# Editing a minibinder against the bacterial ribonuclease VapC

Target, ribonuclease VapC: MTFNFESVPVVVDASAAIELLGGDAGWTEMFDRWVTEDRMLLAPAHFLAEVANGQLIGQRVPAADVASRLERLLAAGMQLADRGLPGLLEAITLADRHRLTVYDALYLQLALDVDGQLATLDRDLARAATAEDVTLAA

Starting minibinder: SVPYWLLYFLARKVDKENAKSSLNLMQRVADDDDGDDDDEDLRKLKEFLERVLKFVEEEMKKGYYDEEKLEQLKNFIEKTLERIEERLAQ

Folding the sequences together gives this model.
Amino acid sequence: MTFNFESVPVVVDASAAIELLGGDAGWTEMFDRWVTEDRMLLAPAHFLAEVANGQLIGQRVPAADVASRLERLLAAGMQLADRGLPGLLEAITLADRHRLTVYDALYLQLALDVDGQLATLDRDLARAATAEDVTLAA
Amino acid sequence: SVPYWLLYFLARKVDKENAKSSLNLMQRVADDDDGDDDDEDLRKLKEFLERVLKFVEEEMKKGYYDEEKLEQLKNFIEKTLERIEERLAQ
């Protein structure tokens, strides 16, 4: 599997992933297009747990189906990105500036790190992204 | 598997302007699927990858990144450099 590094990476947050995995036609179409374009699809390391919790607890999706859905995301080429402590320290500054949780700020920090776009349904995160000149992918 | 996001992130720290094109060429060389790249492009890629490898080795000393992922990245770069040398020798 190869990526087109001239394409803009997309950072996908849990809210967008939950809609995609729940079968939303719009999000499914966008995600399939990003895969076809060989774009890097990224999320912070805590993404999988956040998506799993939203599906298992929030949407009452059976545990086996939750596991299957997460495996499909990784098989489609999503990468989990963790810059360790340096990334976390930068995200803390970003969280303080925009009054985000540190967890949300890690998505925005990753998008900044890779000059990528951010896919989110979270209005506060989208507002912070726009303030940081990060383009929203949808 | 190769942590391409980390390669991209670190390569841009080394040379933001040339990282994207160099990494696209690197993928073609690593897959050994195209023999039409000229020697000057391969020499430029070699010099770029040697700089990235040095930077990766320095980041490994700091201990901030997953050691297994950095080792995978180092191995990928080294194997690509070997292929470049083989092609330049022909």

All structures and binding effects here are model predictions, not experimental findings.

## Helix 2 and the target's N-terminus

Q: Where is the p.Gln27Tyr mutant predicted to land relative to its parent, the starting design?

A: Far below it. Gln27, in binder helix 2, lies against target Thr2 and Phe5 and hydrogen-bonds to the Phe3 backbone. Tyrosine keeps only the Phe5 contact, probably because its bulky ring cannot stand in for a flexible amide. Binder Tyr4 and Trp5 also lose their backbone hydrogen bonds to target Gln79. The parent, meaning the best design so far, is unchanged.

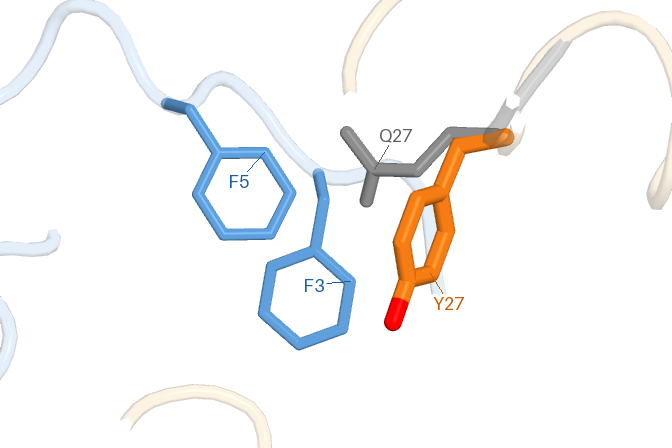
p.Gln27Tyr near target Phe3 and Phe5, with the old binder laid onto the new pose (old side chain gray, new one orange, target residues blue). Throughout, dashed lines are the polar contacts of just the one model drawn; the description keeps to bonds found in a majority of the models.

Q: Are p.Gln27Asn and p.Lys79Glu together expected to increase affinity?

A: No, a large decrease is expected. Asparagine keeps the hydrogen bond to target Phe3 and the Phe5 contact, but the shorter side chain misses Thr2. Binder position 79, in helix 4, makes no lasting target contact with either charge. Both backbone bonds to target Gln79 disappear, as does the salt bridge from binder Arg12 to target Asp115. The edits' effects cannot be separated, and neither is kept.

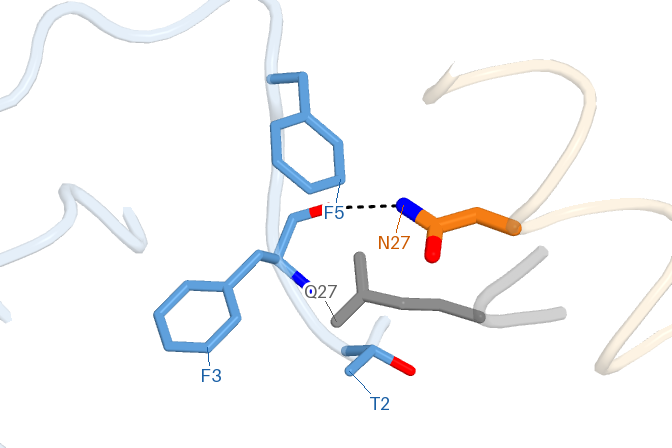
p.Gln27Asn beside target Thr2, Phe3 and Phe5.

Q: With p.Lys20Met and p.Gln27Arg, is predicted binding stronger or weaker?

A: Much weaker. Met20, in helix 2, rests on target Phe5 and Glu6 as lysine did, without the positive charge. Arg27 still bonds to the Phe3 backbone but leaves Thr2 and Phe5, and the backbone bonds to target Gln79 go again. The pair is dropped. Every replacement of Gln27 loses the Thr2 contact, suggesting that glutamine's length and shape matter alongside its hydrogen bond.

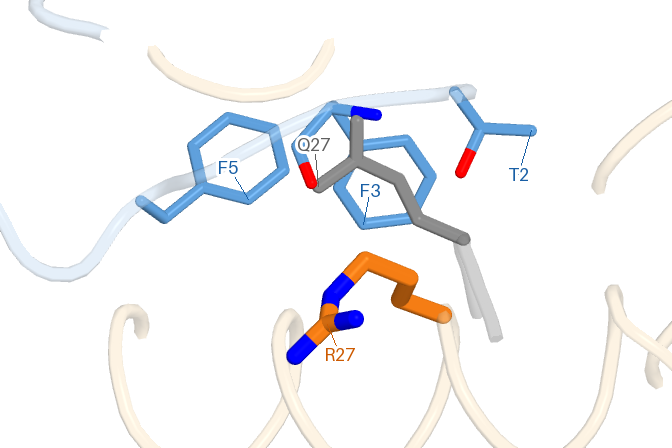
p.Gln27Arg with target Thr2, Phe3 and Phe5.

Q: Where does p.Leu23Val fall against the parent in predicted binding?

A: Far below it. Both residues at this helix 2 position touch target Phe5, but valine is shorter and its branched shape is less suited to a helix. It may support the aromatic ring less well, which could explain why binder Tyr4 and Trp5 lose their backbone bonds to target Gln79. Leu23 stays.

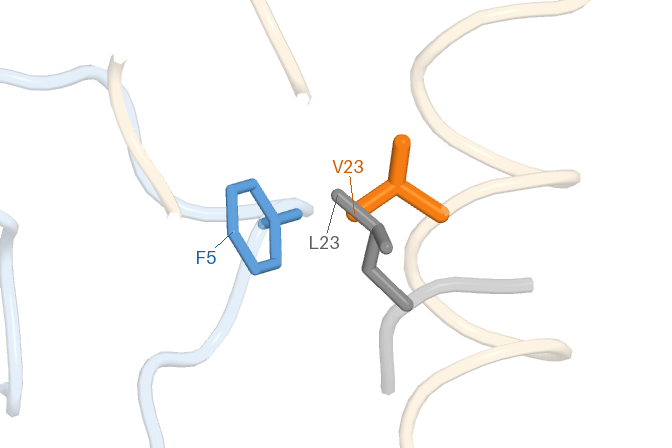
p.Leu23Val next to target Phe5.

## The acidic patch at target Asp115

Q: Should p.Arg12Lys with p.Lys16Ile raise the predicted affinity?

A: No, it falls sharply. At position 12 in helix 1, lysine reproduces arginine's salt bridge to target Asp115 and its hydrogen bond to the Asp113 backbone. In the following loop, uncharged Ile16 gives up the second salt bridge to Asp115. That is a plausible cost, though it is not isolated here, and the backbone bonds to target Gln79 vanish too. Both edits are discarded.

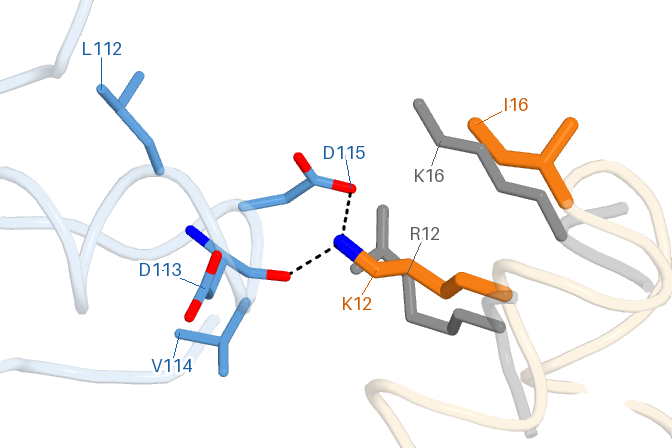
p.Arg12Lys and p.Lys16Ile near target Leu112, Asp113, Val114 and Asp115.

## The loop facing target Pro86

Q: Is the p.Tyr64Leu mutant modelled as a stronger or a weaker binder?

A: Weaker. Binder Tyr64 sits in a loop and leans on target Pro86. Leucine trades the aromatic ring and hydroxyl for a purely aliphatic side chain, yet still touches the proline. Nothing else shifts, so the contacts do not explain the decline. The edit is not kept.

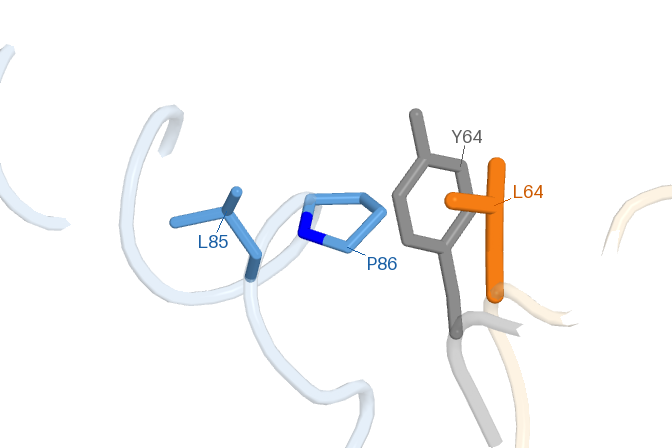
p.Tyr64Leu beside target Leu85 and Pro86.

## Around target Phe5

Q: Where do the predictions place p.Ser21Val plus p.Leu23Asn relative to the parent?

A: Far below it, and the mutant cannot be placed on the target with confidence. In the parent's helix 2, Ser21 only grazes target Glu6, while Leu23 lies against Phe5. A polar asparagine is probably a poor partner for that ring, although the valine may also contribute. The parent stands.

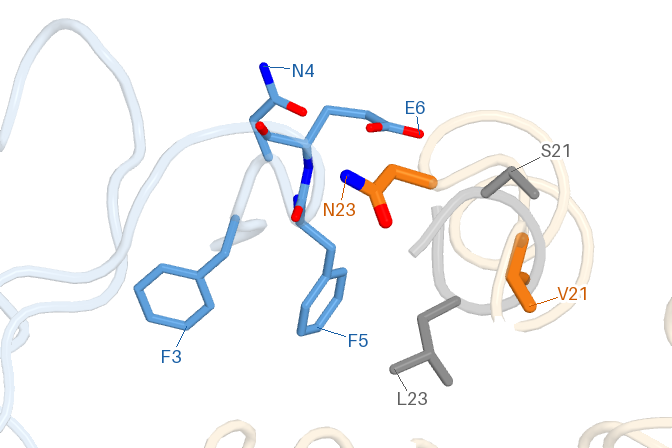
p.Leu23Asn and p.Ser21Val near target Phe5 and Glu6, with the mutant laid onto the parent's pose.

Q: Is p.Tyr8Leu expected to improve affinity?

A: No, a decrease is expected. Tyr8, in helix 1, spans a hydrophobic patch of target Phe5, Met40 and Val114. Leucine reaches only Phe5, and the backbone bonds to target Gln79 are lost. Binder Arg12 gains a hydrogen bond to the target Leu112 backbone, apparently too little to compensate. The patch seems to favor a broad ring, and Tyr8 remains.

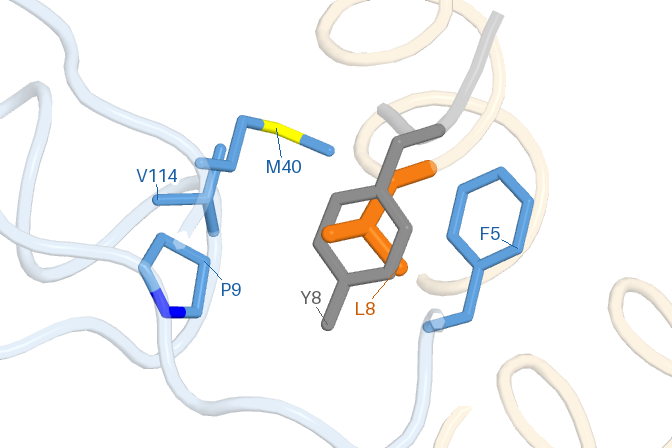
p.Tyr8Leu among target Phe5, Pro9, Met40 and Val114.

## Target Arg83 and Pro86

Q: Which word fits predicted binding with p.Phe9Tyr and p.Tyr65Phe, stronger or weaker?

A: Stronger. Tyr9, in helix 1, keeps phenylalanine's contacts with target Arg83 and Asp113 and adds a hydrogen bond to Arg83. Phe65, in a loop, rests on Arg83 just as tyrosine did. The new bond is the likeliest explanation, since a hydroxyl suits this charged surface, but neither edit is tested alone. This mutant becomes the parent.

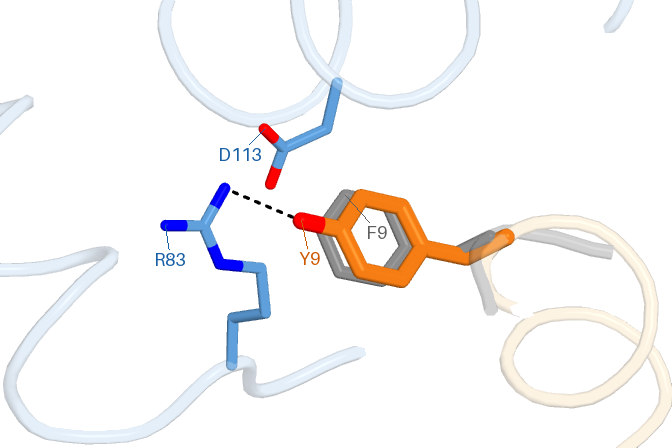
p.Phe9Tyr with target Arg83 and Asp113.

Q: Where is p.Tyr64Asn predicted to land relative to this new parent?

A: Above it. Asparagine gives up the contact with target Pro86 and forms no lasting replacement, so the contacts do not account for the gain. A small polar residue may simply suit this binder loop, which would also fit the decline with leucine. The edit joins p.Phe9Tyr and p.Tyr65Phe in the parent.

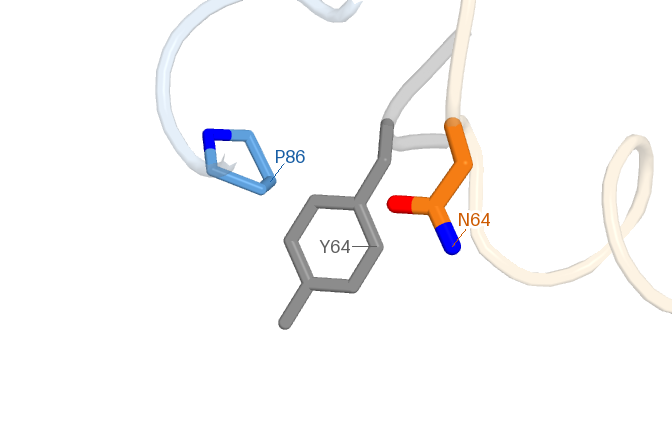
p.Tyr64Asn near target Pro86.

## Helix 1 and the hydrophobic surface

Q: Is an increase in affinity expected from p.Tyr8Glu?

A: No, a large decrease is expected, and no reliable bound arrangement emerges. In the current parent, Tyr8 covers target Phe5, Pro9, Met40 and Val114. Glutamate would bring a negative charge to these nonpolar side chains, where shedding its water is likely to be costly. Tyr8 is retained.

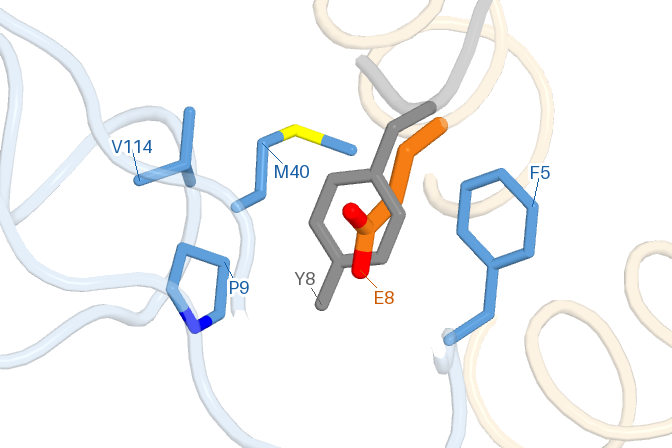
p.Tyr8Glu with target Phe5, Pro9, Met40 and Val114.

Q: Does p.Tyr4Arg make computed binding stronger or weaker?

A: Much weaker. Arginine at this helix 1 position keeps tyrosine's contacts with target Phe3 and Phe5, and even adds a Met40 contact and a salt bridge to Asp38. However, its backbone no longer bonds to target Gln79. Neighboring binder Trp5 loses its own bond to Gln79 and its contacts with Asp82 and Arg83. The new charge pair seems to come at the price of unseating the helix, and Tyr4 stays.

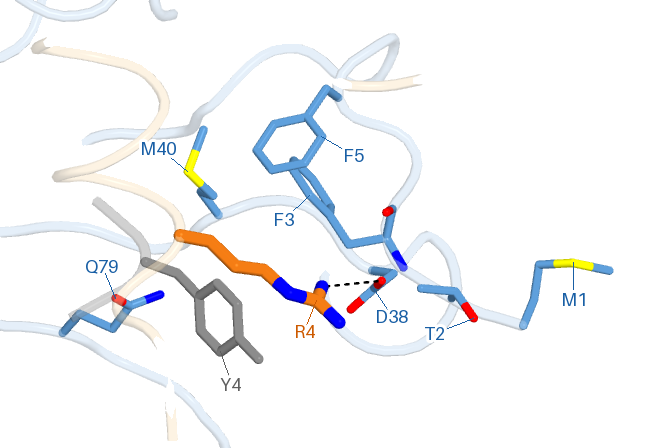
p.Tyr4Arg near target Phe3, Phe5, Asp38, Met40 and Gln79.

## Helix 2 along target Asn4 to Glu6

Q: Where does the mutant carrying p.Lys20Tyr and p.Asn24Ala stand against the parent in the predictions?

A: Far below it. Tyr20 preserves lysine's contacts with target Phe5 and Glu6. Asn24 hydrogen-bonds to target Asn4 and the Phe5 backbone, whereas alanine can make neither bond and merely brushes Phe5. Binder Ser21 also loses a backbone bond to target Glu6. The missing amide is a likely cause, though the tyrosine may share responsibility. Neither edit is adopted.

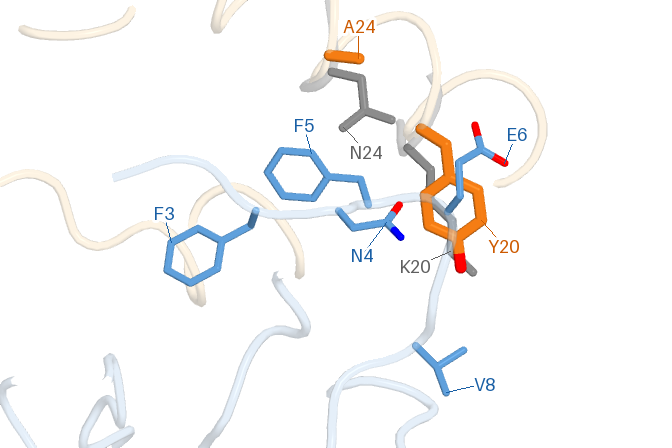
p.Lys20Tyr and p.Asn24Ala beside target Asn4, Phe5 and Glu6.

## From target Gln79 to Asp115

Q: Are p.Trp5Leu and p.Arg12Pro together expected to strengthen binding?

A: No, they are expected to weaken it greatly. Trp5, in helix 1, spreads over target Leu42, Gln79, Ala81, Asp82 and Arg83. The smaller leucine touches only Met40, Leu42 and Ala81 and lacks the backbone bond to Gln79. Pro12 loses the salt bridge to target Asp115 and may distort the helix, as proline has no backbone NH to donate. The links from binder Tyr9 to Arg83 and from Lys16 to Asp115 also break. Either edit could be costly, and both are dropped.

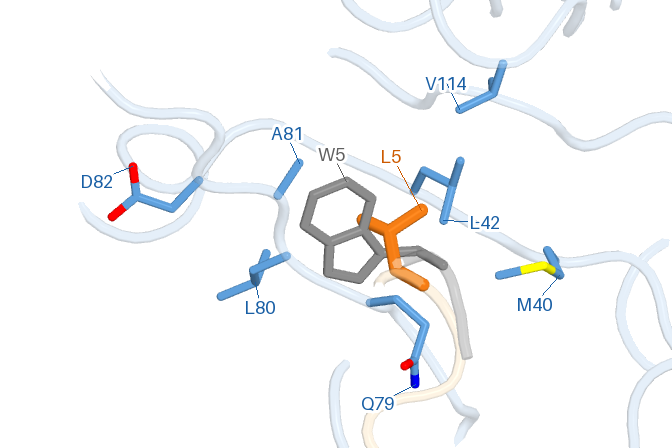
p.Trp5Leu among target Met40, Leu42, Gln79, Ala81 and Asp82.

Q: With p.Tyr9Gln and p.Arg12Lys, is binding predicted to be stronger or weaker?

A: Much weaker, with no dependable model of the complex. Glutamine can form hydrogen bonds but lacks the ring that Tyr9 lays against target Arg83 and Asp113. Lysine keeps the positive charge that pairs with Asp115, and it formed that bridge in an earlier mutant. This points tentatively to the lost ring, but p.Arg12Lys is never tested alone. The parent is unchanged.

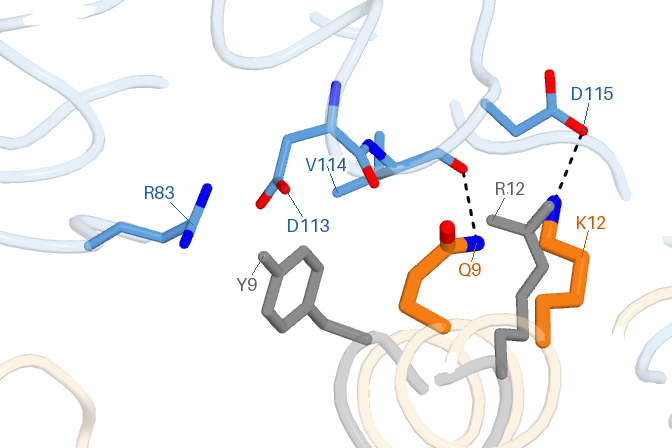
p.Arg12Lys and p.Tyr9Gln with target Arg83, Asp113, Val114 and Asp115.

Q: Where is p.Lys16Glu predicted to land relative to the parent?

A: Below it. Reversing the charge of this loop residue removes its salt bridge to target Asp115, and binder Arg12 loses its bridge to the same aspartate. Glutamate is probably repelled by this acidic patch. Together with the earlier isoleucine mutant, this suggests that position 16 needs a positive charge. Lys16 stays.

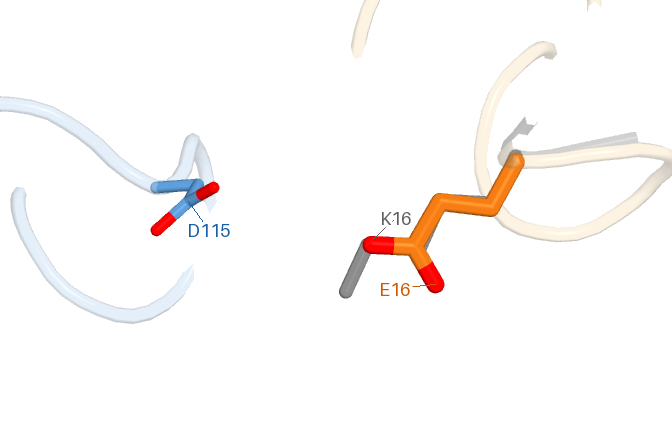
p.Lys16Glu near target Asp115.

## Both helices around target Phe5

Q: Should p.Pro3Gln with p.Tyr8Ile increase the modelled affinity?

A: No, it drops steeply. Binder position 3, just before helix 1, only skims the target, at Gln79 with proline and at Gln79 and Leu80 with glutamine. Ile8 keeps target Phe5, Met40 and Val114 but misses Pro9. Despite some new contacts elsewhere, binder Trp5 loses its backbone bond to Gln79 and Lys16 its bridge to Asp115. The result fits a preference for a ring at position 8, though losing the rigid proline may matter too. Neither edit is kept.

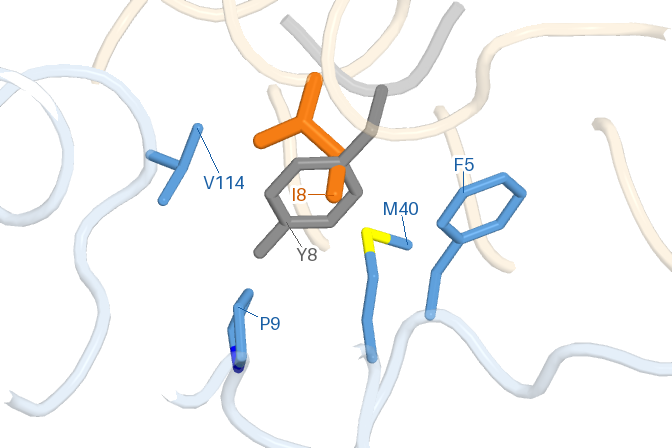
p.Tyr8Ile with target Phe5, Pro9, Met40 and Val114.

Q: Is predicted binding stronger or weaker with p.Asn24Gly?

A: Weaker. Glycine has no side chain, so the hydrogen bonds to target Asn4 and the Phe5 backbone disappear, leaving only a faint touch on Phe5. Its flexibility may also loosen helix 2. This single edit supports the idea that losing the amide contributed to the alanine mutant's decline. Asn24 is kept.

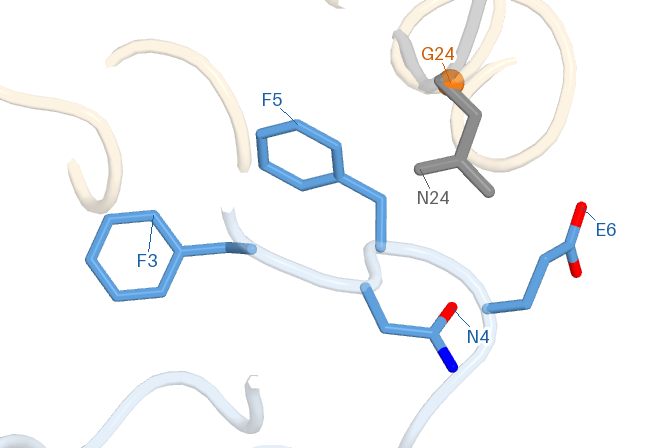
p.Asn24Gly beside target Phe3, Asn4, Phe5 and Glu6.

## What VapC wants from a binder

The best design carries p.Phe9Tyr, p.Tyr64Asn and p.Tyr65Phe. It is predicted to bind better than the starting design, and its interface is modelled with confidence.

Best design: SVPYWLLYYLARKVDKENAKSSLNLMQRVADDDDGDDDDEDLRKLKEFLERVLKFVEEEMKKGNFDEEKLEQLKNFIEKTLERIEERLAQ

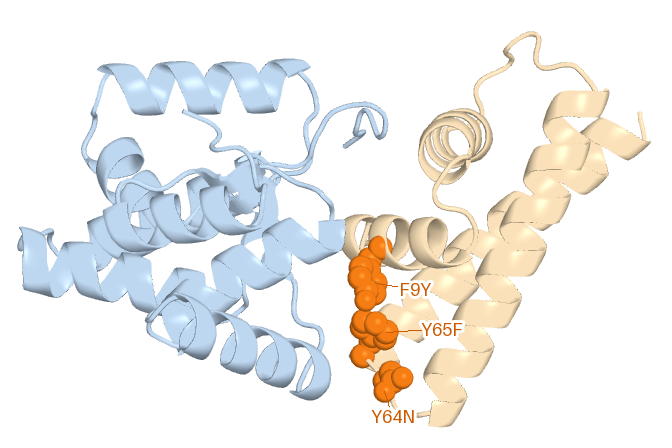
The whole final complex, with the target pale blue, the binder pale orange and side chains that differ from the start as orange spheres.

On binder helix 1, the predictions favor large aromatic side chains: Tyr4 against target Phe3 and Phe5, Trp5 across Leu42 and the stretch from Gln79 to Arg83, and Tyr8 over Phe5, Pro9, Met40 and Val114. Beside target Arg83, they favor the pairing of a hydrogen-bonding Tyr9 with Phe65. Positive charges at binder positions 12 and 16 suit target Asp115.

On helix 2, they favor Leu23 against target Phe5, with the amides of Asn24 and Gln27 bonding to the target's N-terminal segment. At loop position 64, a small polar asparagine is preferred to a contact with target Pro86.

The predictions argue against shrinking or charging the residues on the hydrophobic surface, placing an acid near target Asp115, and removing the helix 2 amides. Many mutants with weaker predicted binding also lose the backbone bonds from binder Tyr4 and Trp5 to target Gln79, even when the edit lies elsewhere, so a new contact is best judged by whether those bonds survive it.